A glycine just past the end of a helix gives this site its character: with no side chain, it leaves the neighbouring backbone open to a partner. The target is a BetR N-terminal domain-containing transcription regulator from Nocardioidaceae, and the binder is a nanobody. All structures and effects described here are predictions from a model, and none has been checked by experiment.

Target sequence: MLVGMNTFHAAAEAVAGEVRAEMARQRKTQAELATILGTTTATAGRRLDGSVPFDVVELCMVAGWLGTSPDRFTATLPTVAAS

Starting nanobody: QVQLVESGGGLVQPGGSLRLSCAASGFTISDYNMSWVRQAPGEGFEWVSSILKAGLTFDGDSAKGRFTTSRDDAKNTLYLQMSNLQPEDTGVYYCATLGRDGEDRGSSSWGQGTQVTVSS

Co-folded model of the target and the binder:
């Protein structure tokens, strides 16, 4: 969006936004996310607000929990290979 | 050094069973949330199941009713008992930690994977 924004922060926010959107569609809560990750609601909240990025294993678990794949949450990021 | 080594994969017919093992060294597995993930050829990673530090397990949709995750603390080993295997279960199976103690700055450790092939 803005020139000069930290690109890691923007990527973490984008992934978090996609996760939140899917959770809302399925009516999943932050407390339920904390349970599946084996962590506190505060730690889950930092993932969901994008202040701390999901790691790869966490994202795989969240995707599986939500019935989809990790690629759904990262589709807008530049890490997708092009042919 | 933290190390995870998966084993027990192989070729099995549809409907068959396998037990995968994940031997951990350099850390105590009961101190970590642990997961099984898998990757089919040309596909992304799929979460299979997890076991939390306290022993509670969660299963992905593909594992429910067919796979059981367990832990033998005396052997420092994670297990995945798979039954009624089908061709779509084919892939490389990895065990992994879910960050160190759930910390924001913890890193996951992964094993090398073990191949499971389900074919008639």
């Amino acid at each position: 969006m803005l020139v000069g924004m930290n690109t890691f922060h923007a990527a973490a926010e984008a992934v978090a936004g996609e996760v939140r959107a899917e959770m809302a569609r399925q009516r999943k809560t932050q407390a339920e996310l904390a349970t599946i990750l084996g962590t506190t609601t505060a730690t889950a909240g930092r993932r969901l607000d994008g202040s701390v990025p999901f790691d790869v294993v966490e994202l795989c678990m969240v995707a599986g929990w939500l019935g989809t794949s990790p690629d759904r949450f990262t589709a807008t990021l530049p890490t997708v290979a092009a042919s | 050094q933290v190390q995870l080594v998966e084993s027990g994969g192989g070729l099995v017919q549809p409907g068959g069973s396998l037990r995968l093992s994940c031997a951990a060294s350099g850390f105590t597995i009961s101190d970590y949330n642990m997961s099984w993930v898998r990757q089919a050829p040309g596909e992304g990673f799929e979460w299979v199941s997890s076991i939390l530090k306290a022993g509670l397990t969660f299963d992905g949709d593909s594992a429910k009713g067919r796979f059981t995750t367990s832990r033998d603390d005396a052997k420092n080993t994670l297990y995945l008992q798979m039954s009624n295997l089908q061709p779509e279960d084919t892939g490389v199976y990895y065990c992994a930690t879910l960050g160190r103690d759930g910390e924001d700055r913890g890193s996951s450790s992964w094993g090398q994977g073990t191949q499971v092939t389900v074919s008639s």

Numbering is sequential along each chain, rather than by an antibody scheme. At the start, binder N33 hydrogen-bonds to the backbone of target L37 and G38, the glycine in question, while binder L52 and F58 lie against G38 and T35/I36, respectively. Binder W47, L98 and W110 cover a largely nonpolar patch that includes target V56, V57, C60 and M61. Binder D104 forms salt bridges with target R46 and R47, and binder S108 hydrogen-bonds to target D55.

Each design makes one replacement in the running best, initially the starting nanobody, and is compared with it.

## Design 1: position 56

L56->T, in CDR2, is predicted to improve binding and enters the running best. Neither side chain makes steady contact with the target, so the contacts leave the gain unexplained.

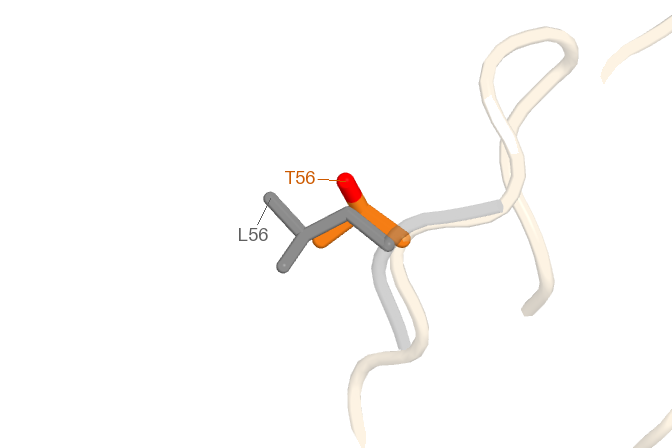
L56->T, with the old side chain gray and the new one orange; target residues, blue in these close-ups, are too distant to be drawn. Only one of the repeated predictions is pictured each time, with dashes for its possible hydrogen bonds; the discussion ignores those that don't recur across predictions.

## Design 2: position 33

N33->K, in CDR1, is predicted to impair binding severely and is dropped. Asparagine hydrogen-bonds to the backbone of target L37 and G38, whereas lysine yields no reliable model of the complex. A long, charged chain is probably a poor substitute for a short amide here.

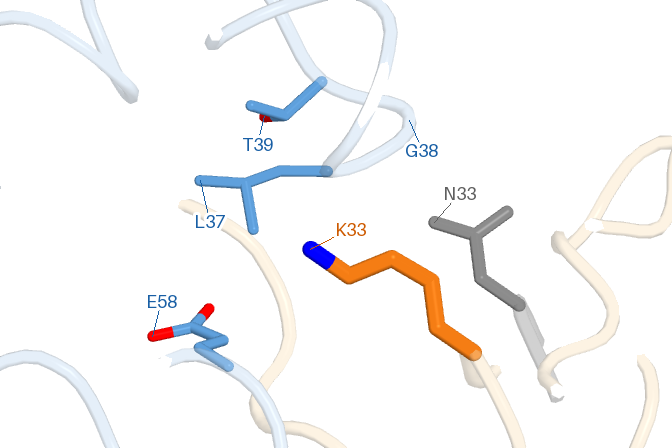
N33->K with target L37, G38, T39 and E58.

## Design 3: position 58

F58->L, in CDR2, is predicted to impair binding, so phenylalanine stays. The ring touches target T35 and I36, but leucine reaches only I36 and seems to cover too little surface. Binder S50 also loses target M61, and binder D101 its hydrogen bond to target T39.

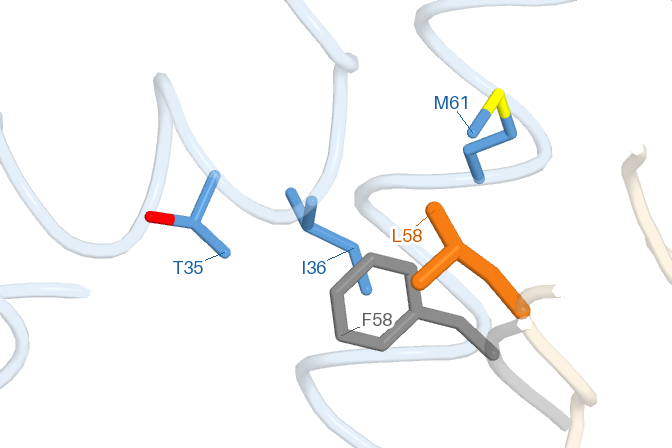
F58->L with target T35, I36 and M61.

## Design 4: position 33

With N33->D, binding is predicted to be greatly impaired, and the design is discarded. The binder can no longer be placed with confidence. Aspartate matches asparagine in size but is charged and cannot donate a side-chain hydrogen bond. Together with lysine, this suggests that the backbone of target L37 and G38 prefers a compact, neutral donor.

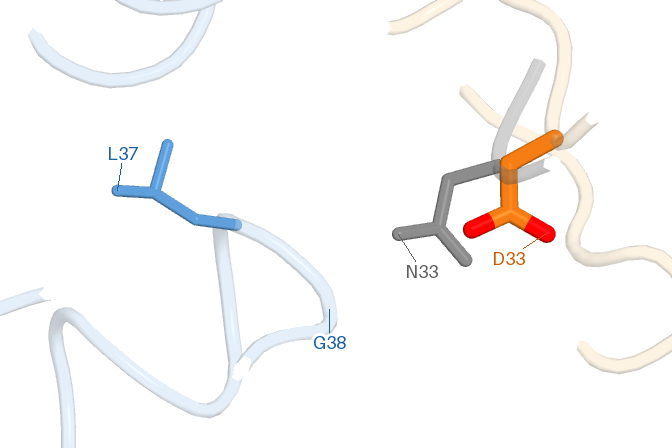
N33->D with target L37 and G38.

## Design 5: position 50

S50->E, in CDR2, is predicted to impair binding sharply and is not kept. Serine rests against target M61, while glutamate leaves the binding arrangement uncertain. Fitting a larger, charged group beside a nonpolar methionine is likely to be costly.

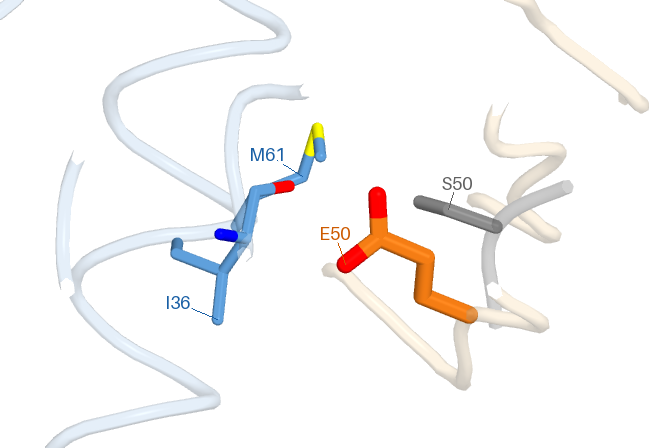
S50->E with target I36 and M61.

## Design 6: position 50

S50->D is predicted to impair binding, and serine remains. Aspartate still touches target M61, though the bond from binder D101 to target T39 disappears. Both acids plausibly pay for shedding water beside methionine, with the shorter one easier to accommodate.

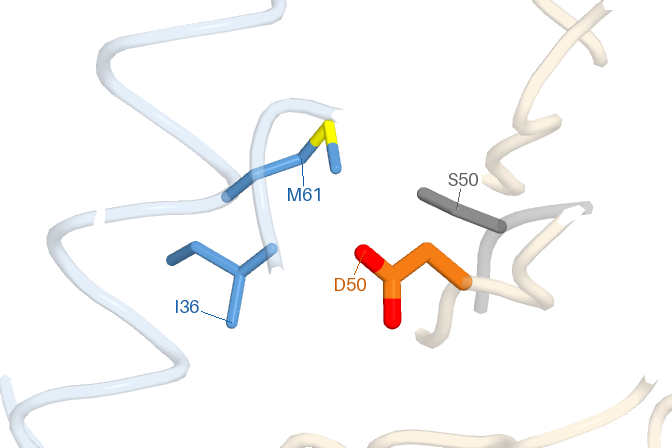
S50->D with target I36 and M61.

## Design 7: position 98

L98->F, in CDR3, is predicted to leave binding about the same, and the running best keeps leucine. Both side chains meet target V57 and M61, but the ring trades E58 for L37. Binder D101 loses target T39, and binder S108 loses V57. This nonpolar patch appears to accept either hydrophobic shape.

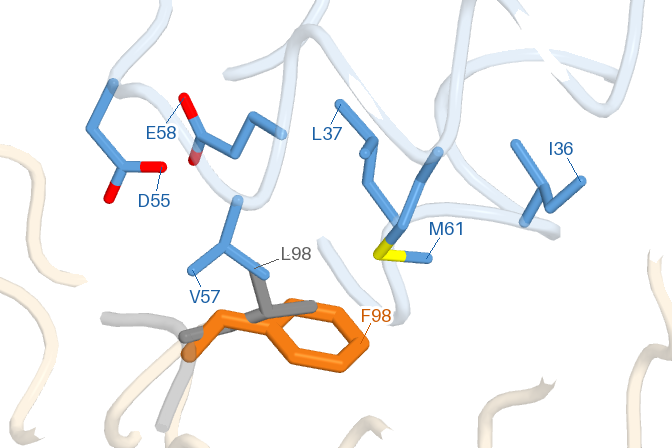
L98->F with target I36, L37, D55, V57, E58 and M61.

## Design 8: position 108

The CDR3 replacement S108->I is predicted to impair binding and is set aside. Serine hydrogen-bonds to target D55 and touches V57. Isoleucine touches both without that bond, and the link from binder D101 to target T39 also goes. A bulky hydrocarbon probably suits the edge of an aspartate less well than a small polar residue.

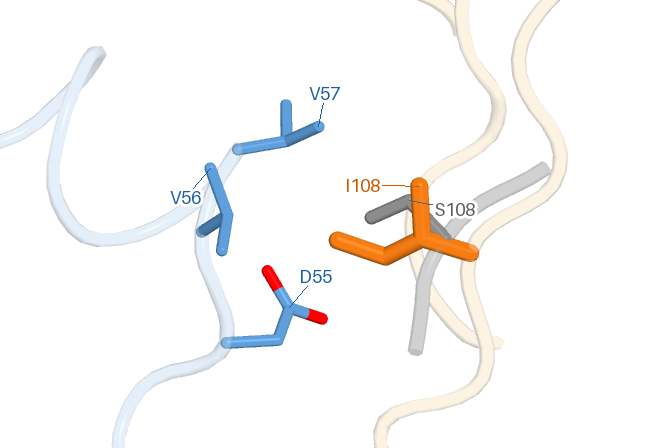
S108->I with target D55, V56 and V57.

## Design 9: position 52

L52->K, in CDR2, is predicted to impair binding and goes no further. Leucine sits against target G38, whereas lysine only grazes T35 and G38. Binder N33 loses its bond to the L37 backbone, and binder S50 loses M61. The flexible, charged chain apparently settles poorly on this helix end.

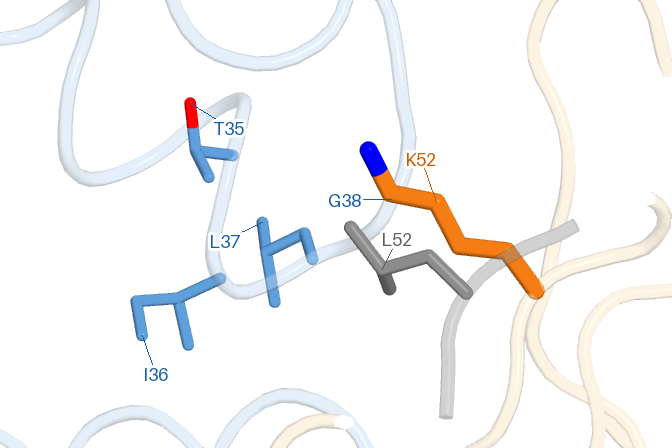
L52->K with target T35, I36, L37 and G38.

## Design 10: position 102

G102->D, in CDR3, is predicted to improve binding and joins T56 in the running best. Glycine brushes target T39, T43 and R46, yet aspartate has no steady partner. The changes lie elsewhere: binder R100 gains a hydrogen bond to the target P53 backbone, while approaching the like-charged R47, and binder F58 reaches M61. Binder D101 and S108 lose their bonds to target T39 and D55, and binder D104 leaves V52. The benefit may come indirectly, from reshaping the loop.

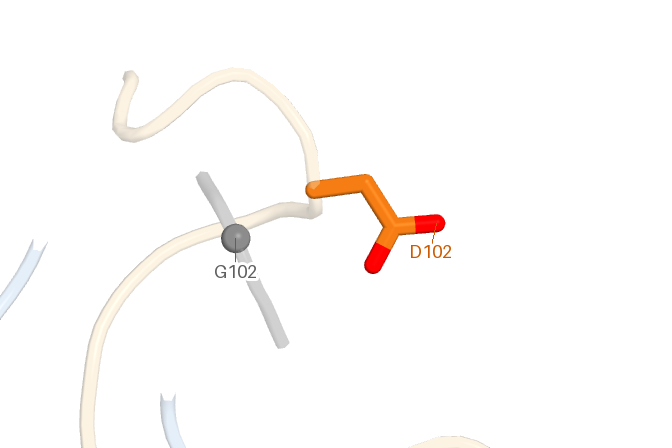
G102->D, with the old binder laid onto the new pose and no target residue near enough to draw.

## Design 11: position 100

For R100->N, in CDR3, the prediction is impaired binding, so arginine stays. It lies along target V52, bonds to the P53 backbone and forms a salt bridge with E58. Asparagine instead bonds to the L37 backbone and, through its own backbone, to T39. Binder S108 gains target V57, but F58 loses M61 and D104 packs less against R46. Arginine's reach and charge seem worth its proximity to target R47.

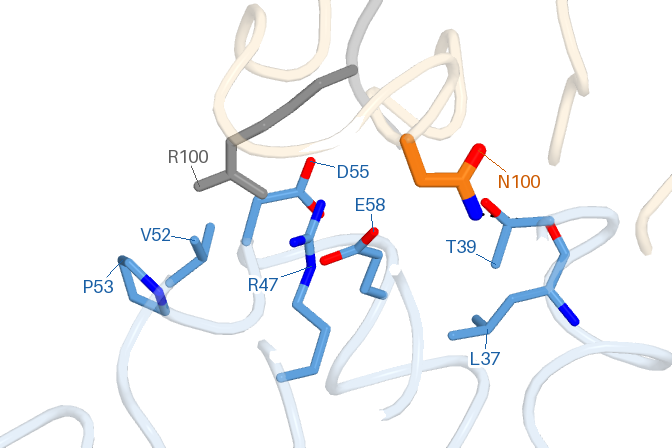
R100->N with target L37, T39, R47, V52, P53, D55 and E58.

## Design 12: position 52

L52->H is predicted to improve binding and is carried forward with T56 and D102. Where leucine simply touches target G38, histidine lies against I36 and G38 and hydrogen-bonds to the backbone of both. Binder S108 also regains V57. A compact polar ring likely suits a helix end because it can both cover the surface and satisfy exposed backbone groups.

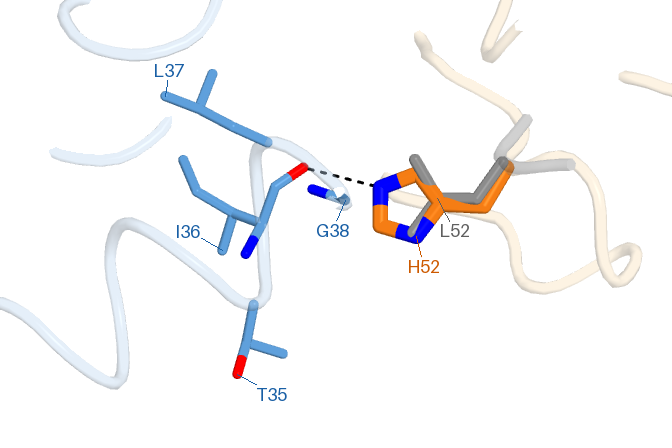
L52->H with target T35, I36, L37 and G38.

## Design 13: position 104

D104->G, in CDR3, is predicted to impair binding and is rejected. Aspartate forms salt bridges with target R46 and R47, while glycine holds no lasting contact. Binder R100 also loses V52 and the P53 backbone, although binder S108 recovers a bond to D55. The acid probably anchors this loop to the target's positive patch.

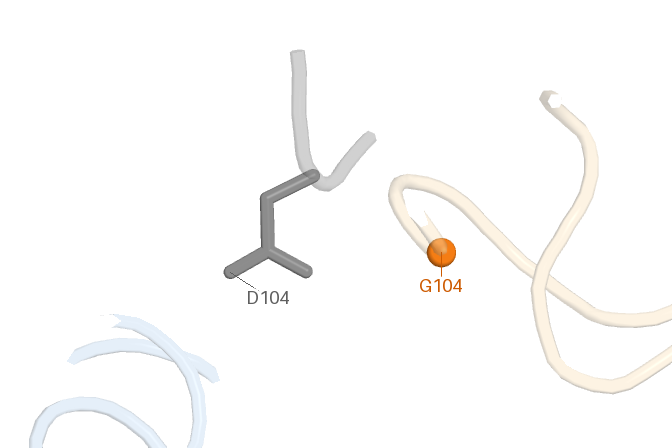
D104->G, with the old binder laid onto the new pose and no target residue near enough to draw.

## Design 14: position 96

A96->L, at the base of CDR3, is predicted to impair binding heavily, and alanine is retained. Both touch target V57, but the surroundings shift. Binder W47 leaves target C60 and gains I36 and W65, and binder H52 gains a bond to the T35 backbone. Binder N33 loses its L37 bond and S50 loses M61. The added bulk seems to push the binder out of register.

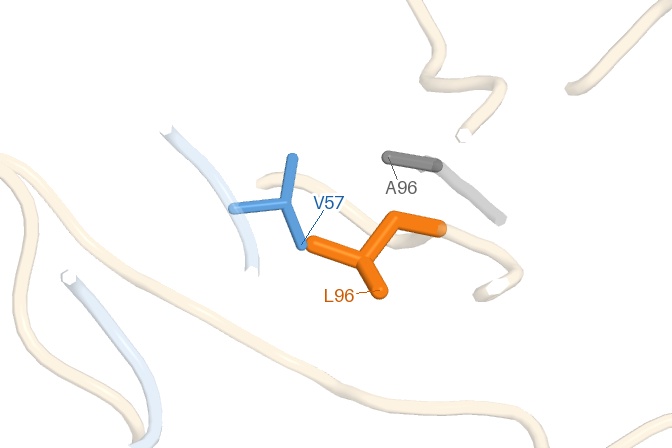
A96->L with target V57.

## Design 15: position 58

F58->W is predicted to impair binding greatly and is not adopted. Tryptophan keeps phenylalanine's contacts with target I36 and M61, adds G38 and bonds to the I36 backbone. However, binder H52 and N33 lose their bonds to I36 and L37, and S50 loses M61. The larger ring may gain its contacts by displacing its neighbours.

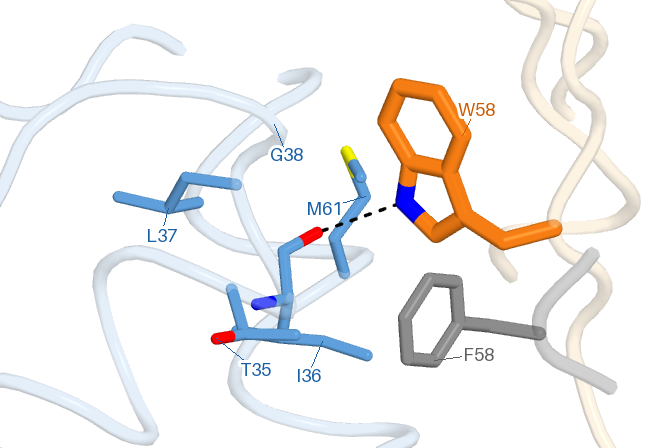
F58->W with target T35, I36, L37, G38 and M61.

## Design 16: position 52

With H52->W, binding is predicted to be strongly impaired, and histidine stays. Tryptophan leans on target T35 and G38 without histidine's backbone bonds to I36 and G38. Binder S50 and F58 both lose M61, and A96 loses V57. The double ring is probably too large to sit as histidine does.

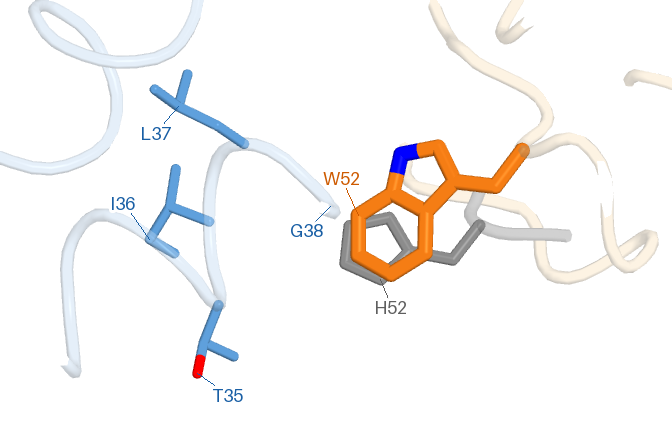
H52->W with target T35, I36, L37 and G38.

## Design 17: position 52

H52->Y is predicted to leave binding essentially unchanged, so the running best keeps histidine. Tyrosine covers target I36 and G38 and preserves the I36 backbone bond, though not the one to G38. Binder F58 gains target W65, while F45, S50 and A96 lose C60, M61 and V57, respectively. A single ring able to hydrogen-bond appears to be the useful shared feature.

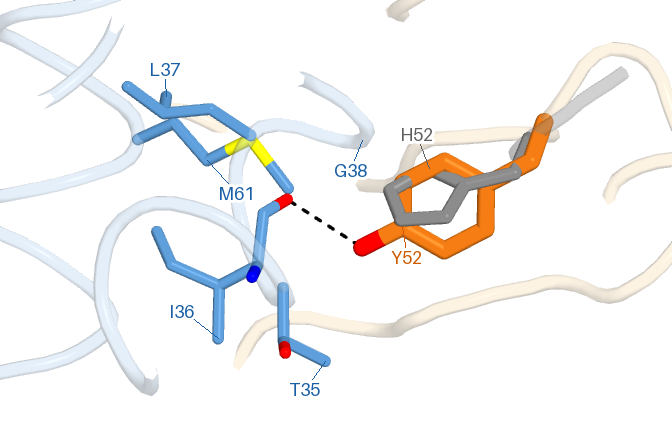
H52->Y with target T35, I36, L37, G38 and M61.

## What the target wants

The overall best is design 12, which combines L56->T, G102->D and L52->H. It has a confidently modelled interface and is predicted to bind far better than the starting nanobody.

Final sequence: QVQLVESGGGLVQPGGSLRLSCAASGFTISDYNMSWVRQAPGEGFEWVSSIHKAGTTFDGDSAKGRFTTSRDDAKNTLYLQMSNLQPEDTGVYYCATLGRDDEDRGSSSWGQGTQVTVSS

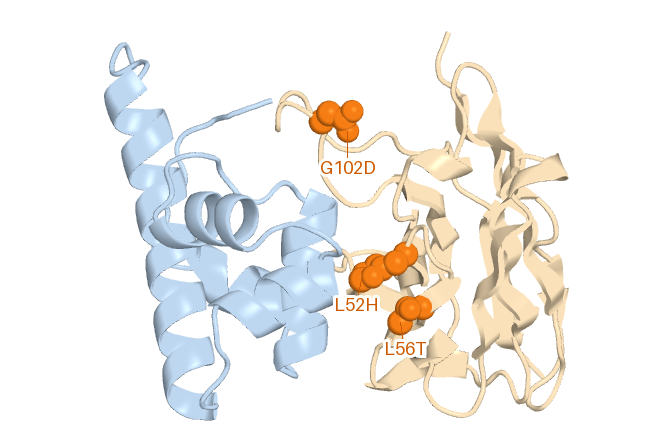
The final complex, with the target pale blue, the binder pale orange and side chains that differ from the start shown as orange spheres.

At the exposed backbone of target I36 to G38, the predictions favor asparagine at binder position 33 and histidine or tyrosine at 52, with phenylalanine alongside at 58. Against the nonpolar patch around target V57 and M61, they favor leucine or phenylalanine at 98, flanked by small S50 and A96. Framework residues F45, W47 and W110 also cover this patch, though no replacement tests them.

Around the charged rim, the predictions favor binder D104 facing target R46 and R47, binder R100 reaching target E58, and binder S108 beside target D55. They also favor binder T56 and D102, although neither touches the target steadily. They argue against charge at 33, acids at 50, lysine at 52, tryptophan at 52 or 58, leucine at 58, and extra hydrophobic bulk at 96 or 108.